# Edits to a nanobody against an RDD family protein

Target, an RDD family protein from *Oceanobacillus*: MHDITKKRVKAYLIDLAVSTTVSLITESLLQKKFKSPAYYNLVHPTLIQWSLEYAQLKCEGRTLGYKQAGLKLESTNGEKLTSSQILKRMAYRDSIGAFSYFKNREKFEGPSGSQFPYERSAGVKVREV

Starting nanobody, numbered sequentially: QVQLQESGGGLVQAGGSLRLSCTASGRTFSTSAMGWFRQAPGKEREFVATVLWTGTPMDYADSVKGRFTISRDNAKNTVYLQMNSLKPEDTAVYYCAAKPGLGRPYGPLGLYWGQGTQVTVSS

A model of the two together, with the target as the first chain:
Amino acid sequence: MHDITKKRVKAYLIDLAVSTTVSLITESLLQKKFKSPAYYNLVHPTLIQWSLEYAQLKCEGRTLGYKQAGLKLESTNGEKLTSSQILKRMAYRDSIGAFSYFKNREKFEGPSGSQFPYERSAGVKVREV
Amino acid sequence: QVQLQESGGGLVQAGGSLRLSCTASGRTFSTSAMGWFRQAPGKEREFVATVLWTGTPMDYADSVKGRFTISRDNAKNTVYLQMNSLKPEDTAVYYCAAKPGLGRPYGPLGLYWGQGTQVTVSS
Repeated sequence: MHDITKKRVKAYLIDLAVSTTVSLITESLLQKKFKSPAYYNLVHPTLIQWSLEYAQLKCEGRTLGYKQAGLKLESTNGEKLTSSQILKRMAYRDSIGAFSYFKNREKFEGPSGSQFPYERSAGVKVREV
Repeated sequence: QVQLQESGGGLVQAGGSLRLSCTASGRTFSTSAMGWFRQAPGKEREFVATVLWTGTPMDYADSVKGRFTISRDNAKNTVYLQMNSLKPEDTAVYYCAAKPGLGRPYGPLGLYWGQGTQVTVSS
């Protein structure tokens, strides 16, 4: 496993803790007016996660986890990250990412670990800073 | 918990066609992606195809491109694999796989797997 991939795991865990905390707080507030176990179990955590991730990446290409782990998400064409790139990365990661992993575990990280398959598809890369 | 039920396997002559189906059921509202893997005797399980919740095929193994078509019916939470121009090398147990929901609830590598359906292609 590449060193950058270890940093990605650290960032993932930090971002998971943040999004879970926000999800629980917002769920506690919303339960007063809207009671749907299916929504809170299956939809709400992902909505919170994606909202936080999108806002942070759009702002500076770094989530809190990325900042703590020394990582940044960048466009491969050298230009500013677009909303389309960020949304594609999240959608592909959270739908087909597991299929890509089980398709070829040995090549999932690529040569440097800077582009997982769903990042290559979205035209982005992860860089150490 | 998500349960996957495959059907449509069987014996077919080389050059023939089969259509596999797999339906996801259980506590999930939908699957964000579905796909197929296969395992031939004495070989490792290999990827076949994946389709997004939109119905867009996302990937095919090189060995099946042009011969296999993946599709899905979201109203039934069902994925199909249309297998044409079958070869004896396609003989395997075909496993359905599904990513339940989208994102967080099931983790980044959480796939549910079916029990498999046997496809045998005779020469």

All structures and effects described here are computed predictions, untested by experiment.

## Gly35Asn/Thr50Asp/Leu111Glu

This mutant is predicted to bind much more weakly than the starting nanobody, the initial baseline. Binder Thr50 and Leu111 originally lie against target Phe99, with Leu111 also reaching Ala98 and Phe102 and Gly35 grazing Phe99. The mutant cannot be placed reliably, but two carboxylates and an amide probably suit this nonpolar patch poorly.

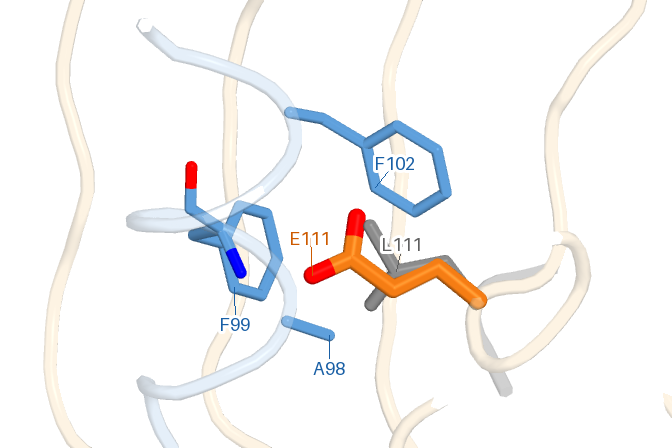
Leu111Glu overlaid on the baseline pose near target Ala98, Phe99 and Phe102, with the old side chain gray, the new orange and target residues blue. Only one of the repeated predictions is pictured each time, with dashes for its possible hydrogen bonds; the description keeps to bonds found in a majority of the models.

## Ala33Pro/Leu102Gly/Leu109Phe

Computed binding goes down sharply, leaving no dependable pose. In the baseline, binder Ala33, Leu102 and Leu109 meet target Phe99, Trp50 and Tyr101, respectively. Proline may distort CDR1, and glycine removes a hydrophobic side chain from CDR3, but the effects cannot be separated.

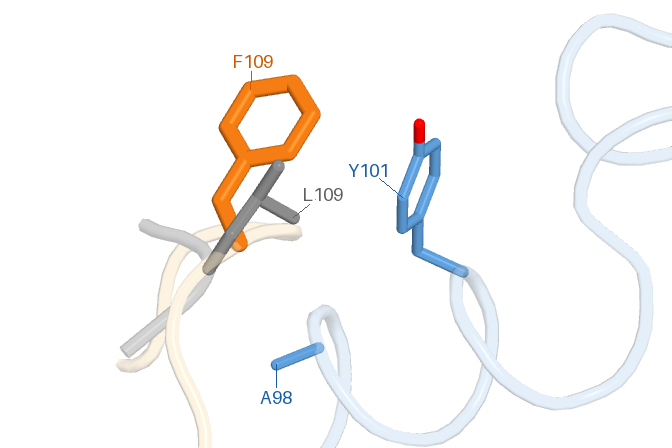
Leu109Phe overlaid on the baseline pose, beside target Ala98 and Tyr101.

## Thr31Leu/Gly101Leu/Leu109Phe

The modelled interface improves, and this mutant becomes the baseline. Where glycine had no steady partner, CDR3 Leu101 reaches target Trp50, Ala91 and Asp94, plausibly burying more nonpolar surface. Binder Phe109 keeps the contact with target Tyr101, while CDR1 position 31 still makes no lasting contact. The pose also shifts, and binder Gly103 gains a backbone hydrogen bond to target Leu42, so no single edit can take the credit.

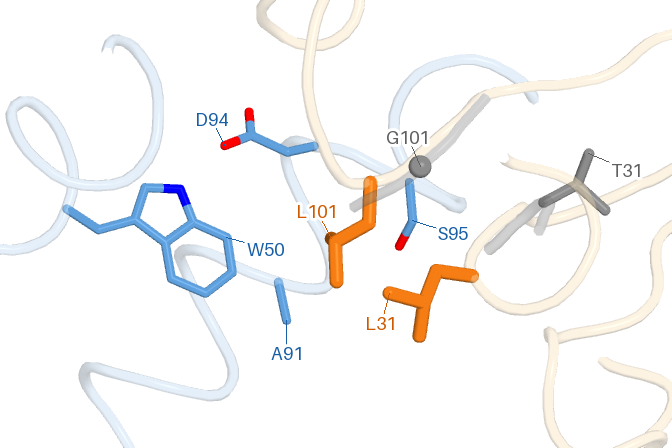
Gly101Leu and Thr31Leu with target Trp50, Ala91 and Asp94, the old binder overlaid on the new pose.

## Lys99Pro/Leu101Gly

Predicted binding is reduced. CDR3 Lys99 lies along target Asp94, Ser95 and Ala98 and donates a hydrogen bond to the Asp94 backbone. Proline cannot donate that bond and meets target Phe99 instead, while glycine gives up the contacts of binder Leu101. Either loss could contribute.

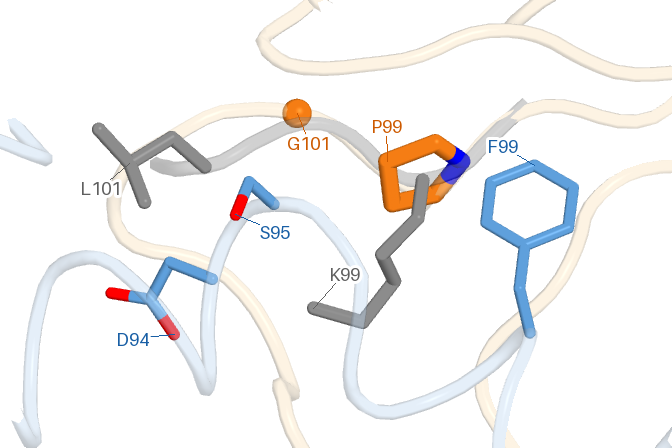
Lys99Pro and Leu101Gly with target Asp94, Ser95 and Phe99, the old binder overlaid on the new pose.

## Arg27Glu/Gly103Phe

With these edits the modelled interaction gets weaker. The backbone of CDR3 Gly103 hydrogen-bonds to target Leu42 and Thr46. Phenylalanine exchanges both bonds for a nonpolar contact with Leu42, apparently a poor trade even though binder Leu102 picks up a bond to Thr46. CDR1 position 27 only brushes the target with either charge.

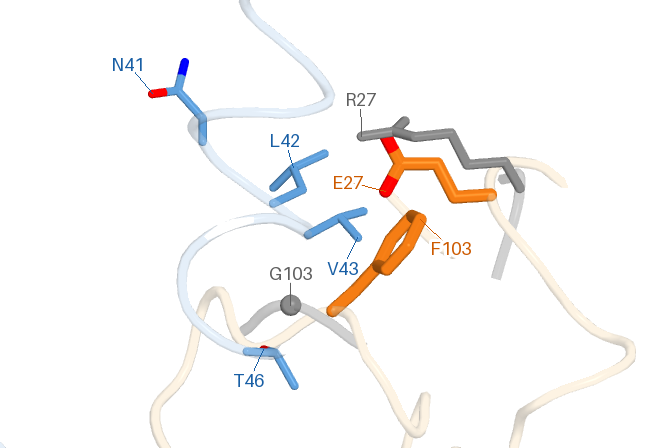
Gly103Phe and Arg27Glu near target Asn41, Leu42, Val43 and Thr46.

## Met34Phe/Leu111Ile

The modelled interface deteriorates markedly. CDR3 Ile111 meets the same target residues as leucine, and CDR1 position 34 stays marginal to target Phe99. Neighbouring contacts rearrange, with binder Ala33 losing Phe99, but they do not explain so large a drop.

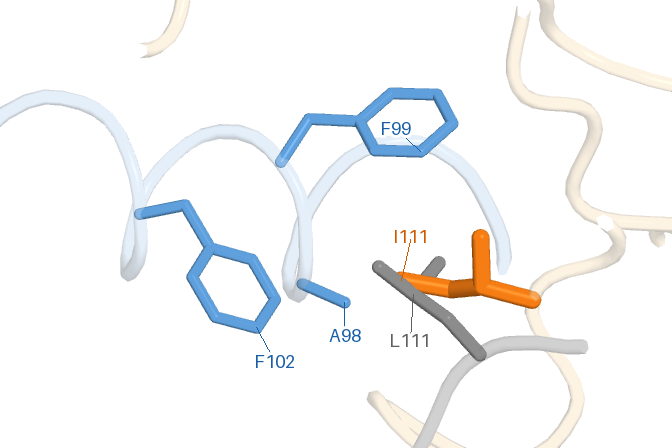
Leu111Ile beside target Ala98, Phe99 and Phe102.

## Asp59Leu/Lys99Thr/Gly110Met

This combination is predicted to bind more weakly. CDR2 loses the salt bridge from Asp59 to target Lys103. In CDR3, the short Thr99 touches target Phe99 instead of bonding to the Asp94 backbone, and Met110 adds little contact. The lost polar interactions are a likely cause.

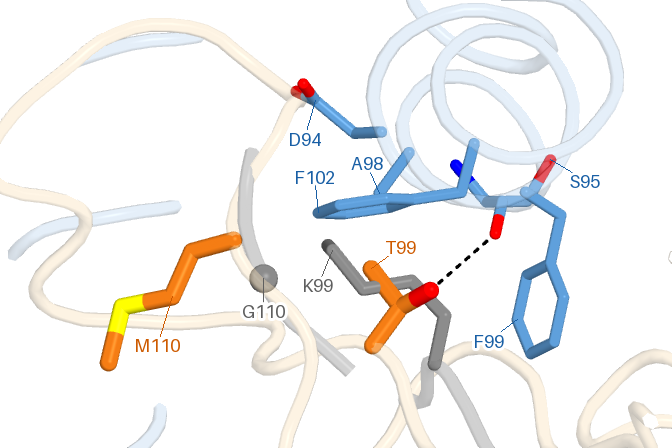
Lys99Thr and Gly110Met with target Asp94, Ala98 and Phe99.

## Thr50Leu/Leu52Gln/Leu101Arg

Predicted binding is greatly reduced, and the mutant's placement is uncertain. Arginine brings charge to where binder Leu101 rests against target Trp50 and Ala91, although Asp94 is also nearby. In CDR2, Leu50 may crowd target Phe99, while Gln52 replaces a leucine that only skims target Ser95 and Ile96.

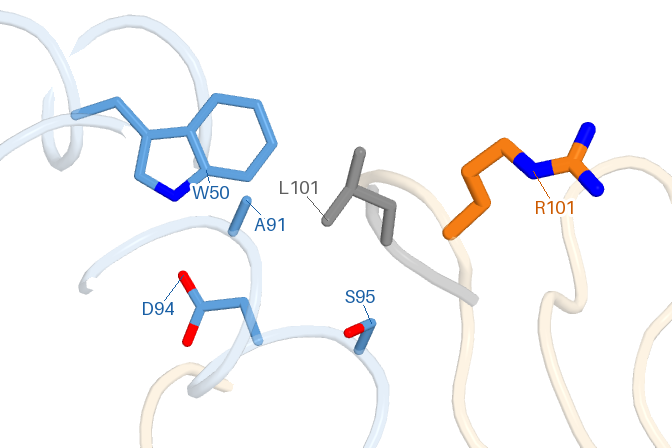
Leu101Arg near target Trp50, Ala91 and Asp94.

## Gly35Arg/Leu102Trp/Pro108Thr

The modelled interaction gets far weaker, with no trustworthy pose. Baseline Pro108 in CDR3 nestles among target Arg93, Gly97, Phe108 and Tyr118, a fit that threonine may loosen. Binder Arg35 and Trp102 could also be too bulky beside target Phe99 and Thr46, respectively.

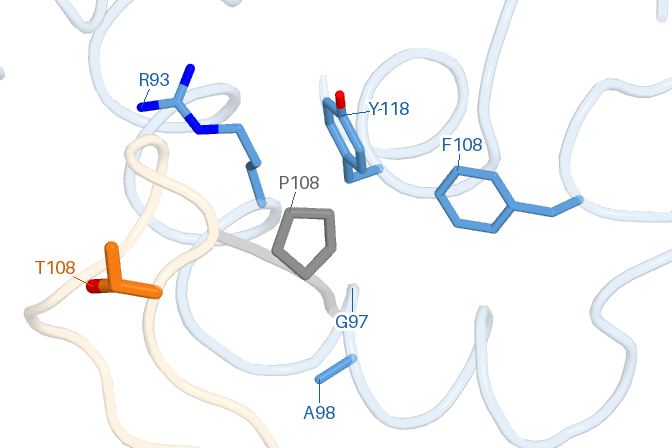
Pro108Thr overlaid on the baseline pose, with target Arg93, Gly97, Phe108 and Tyr118.

## Gly35Val/Pro108Tyr/Phe109Tyr

Computed binding goes down steeply. No reliable complex emerges, so crowding is only a conjecture: valine adds bulk near target Phe99, and tyrosine replaces the binder's compact Pro108. The binder ring facing target Tyr101 also acquires a hydroxyl, which may lack a partner.

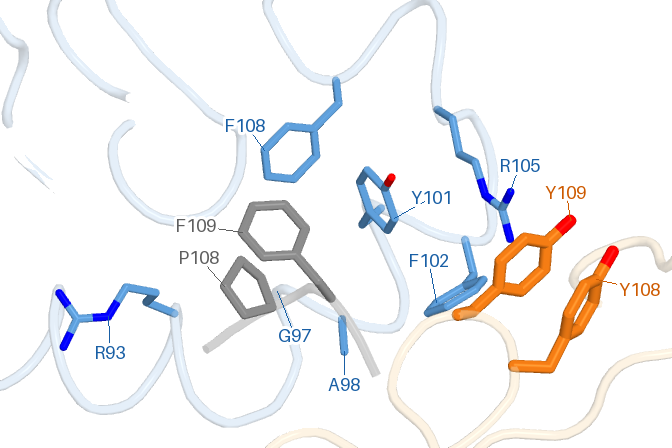
Pro108Tyr and Phe109Tyr overlaid on the baseline pose, with target Arg93, Tyr101 and Phe108.

## Leu101Trp/Gly107Lys

This CDR3 mutant is predicted to bind more tightly and becomes the baseline. Yet Trp101 only brushes target Thr46, Trp50 and Asp94, where leucine sat closely, and Lys107 grazes target Tyr12 while losing glycine's backbone bond to Asp94. Elsewhere, binder Ser32 replaces Lys99 in bonding to the Asp94 backbone, and binder Arg104 gains target Pro45. These mixed changes do not clearly explain the gain.

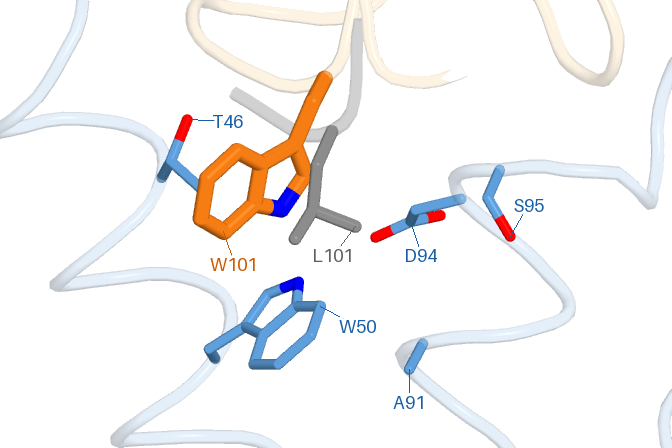
Leu101Trp near target Thr46, Trp50 and Asp94.

## Asp59Ile/Lys99Tyr/Phe109Gln

The modelled interface deteriorates severely, and no pose is dependable. In this baseline, binder Phe109 sits among target Gly97, Ala98, Tyr101, Phe108 and Tyr118, an aromatic setting that probably suits glutamine poorly. Isoleucine cannot keep the salt bridge to target Lys103, and tyrosine may not fit the slender lysine's place along target Asp94 and Ser95.

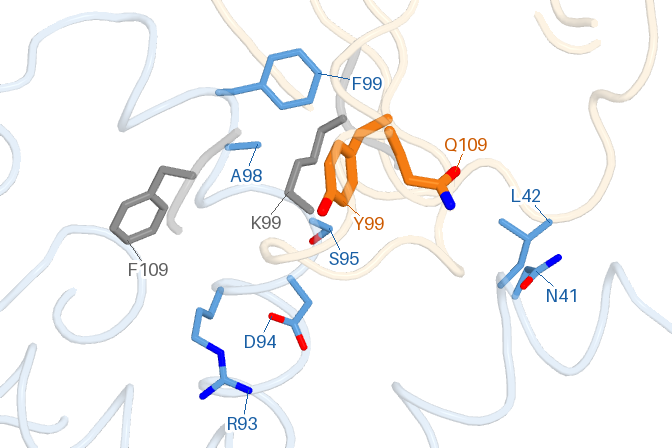
Lys99Tyr and Phe109Gln with target Asp94, Ser95, Ala98 and Phe99.

## Arg27Gln/Leu102Arg/Pro105Leu

Predicted binding is essentially unchanged, so the baseline stays. CDR3 Arg102 gives up leucine's contact with target Leu42 but forms a salt bridge with Asp94 and hydrogen bonds to Gln49 and Thr46. Repulsion from nearby target Arg93 may offset these gains. Binder Gln27 also loosens the contact with Leu42, and Leu105 loses proline's faint contacts.

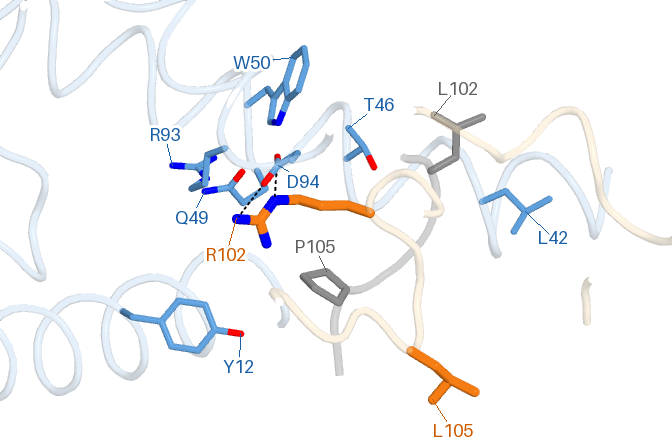
Leu102Arg and Pro105Leu with target Thr46, Gln49, Arg93 and Asp94.

## Trp101Leu/Arg104Met/Tyr106Leu

Computed binding goes up, and these CDR3 edits enter the baseline. Leu101 regains target Trp50, Ala91 and Asp94, and Leu106 finds target Leu16, where tyrosine had no steady partner. Met104 surrenders arginine's contacts with target Thr20 and Pro45. Binder Lys99 bonds to the Asp94 backbone again, and the Pro105 backbone bonds to target Tyr12. Better nonpolar fit and these bonds plausibly act together.

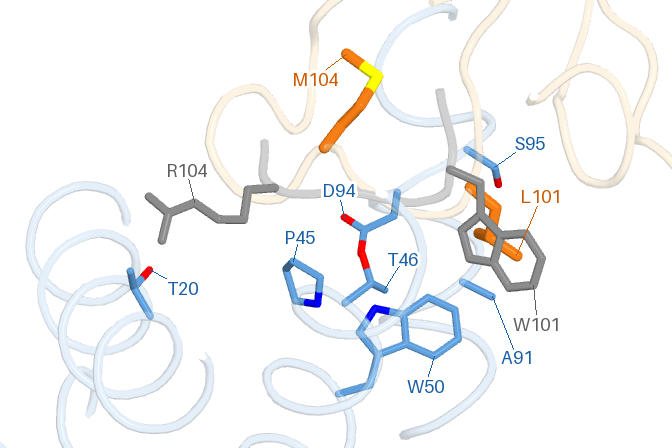
Trp101Leu and Arg104Met with target Thr20, Pro45, Trp50 and Asp94.

## Arg27Ser/Gly35Leu

This CDR1 mutant is predicted to bind far more weakly and cannot be positioned with confidence. Serine is probably too short to reach target Leu42 as Arg27 does, and leucine may overfill the space between binder Gly35 and target Phe99.

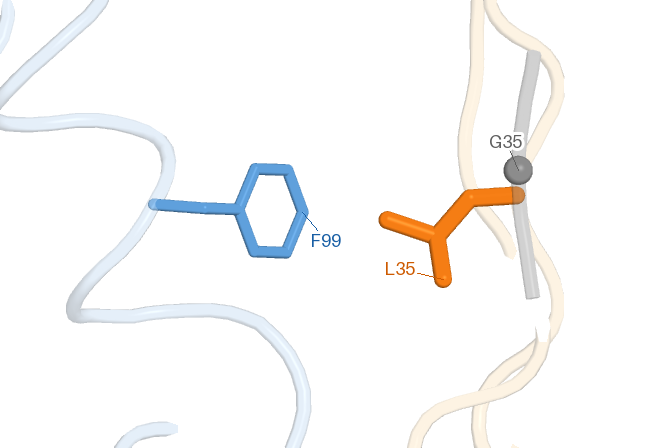
Gly35Leu beside target Phe99.

## Ala33Ser/Gly103Val/Phe109Lys

The modelled interaction becomes much weaker, leaving the pose unresolved. Lysine would put charge among the target rings surrounding binder Phe109. Valine may disturb the backbone bonds of binder Gly103, and serine adds polarity where binder Ala33 meets target Ser95 and Phe99.

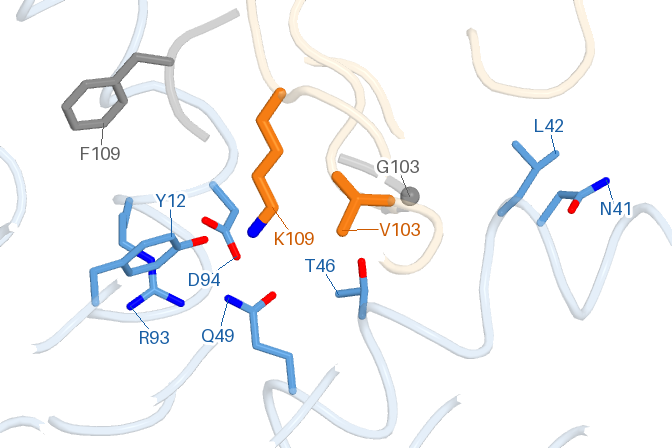
Phe109Lys and Gly103Val overlaid on the baseline pose, with target Tyr12, Leu42, Thr46 and Arg93.

## What the target wants from a binder

The best design carries Thr31Leu/Gly101Leu/Arg104Met/Tyr106Leu/Gly107Lys/Leu109Phe and is predicted, in a confident pose, to bind much more tightly than the starting nanobody.

Its sequence: QVQLQESGGGLVQAGGSLRLSCTASGRTFSLSAMGWFRQAPGKEREFVATVLWTGTPMDYADSVKGRFTISRDNAKNTVYLQMNSLKPEDTAVYYCAAKPLLGMPLKPFGLYWGQGTQVTVSS

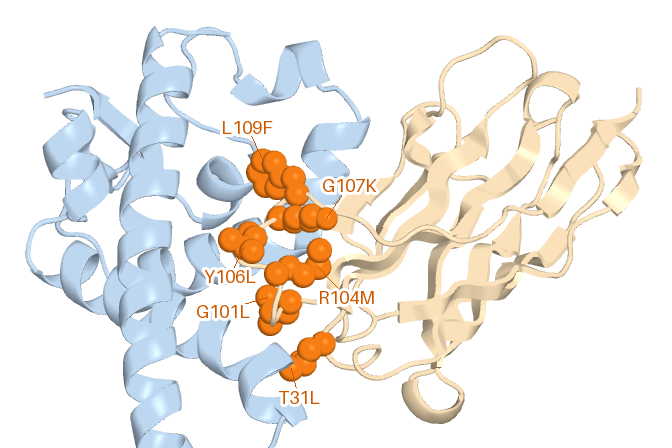
The final complex, with the target pale blue, the binder pale orange and side chains that differ from the start as orange spheres.

The predictions favor largely nonpolar cover for the target's helices. Binder Ala33, Phe37, Phe47, Thr50, Ala97 and Leu111 surround target Phe99. In CDR3, the favored combination has Phe109 among target Tyr101, Phe108 and Tyr118, Leu106 against target Leu16, and a hydrophobic residue at 101 near target Trp50, where leucine makes closer contact than tryptophan.

They also favor keeping the binder's polar anchors: Asp59 for target Lys103, Lys99 along target Asp94, and Gly103 for backbone bonds to target Leu42 and Thr46. An added salt bridge beside a like charge need not help.

The predictions disfavor charged or polar replacements facing the aromatic patches, any side chain at binder position 35, and loss of binder Pro108. Even the conservative Met34Phe/Leu111Ile fares badly. Because every mutant combines edits, these preferences for individual positions remain inferences.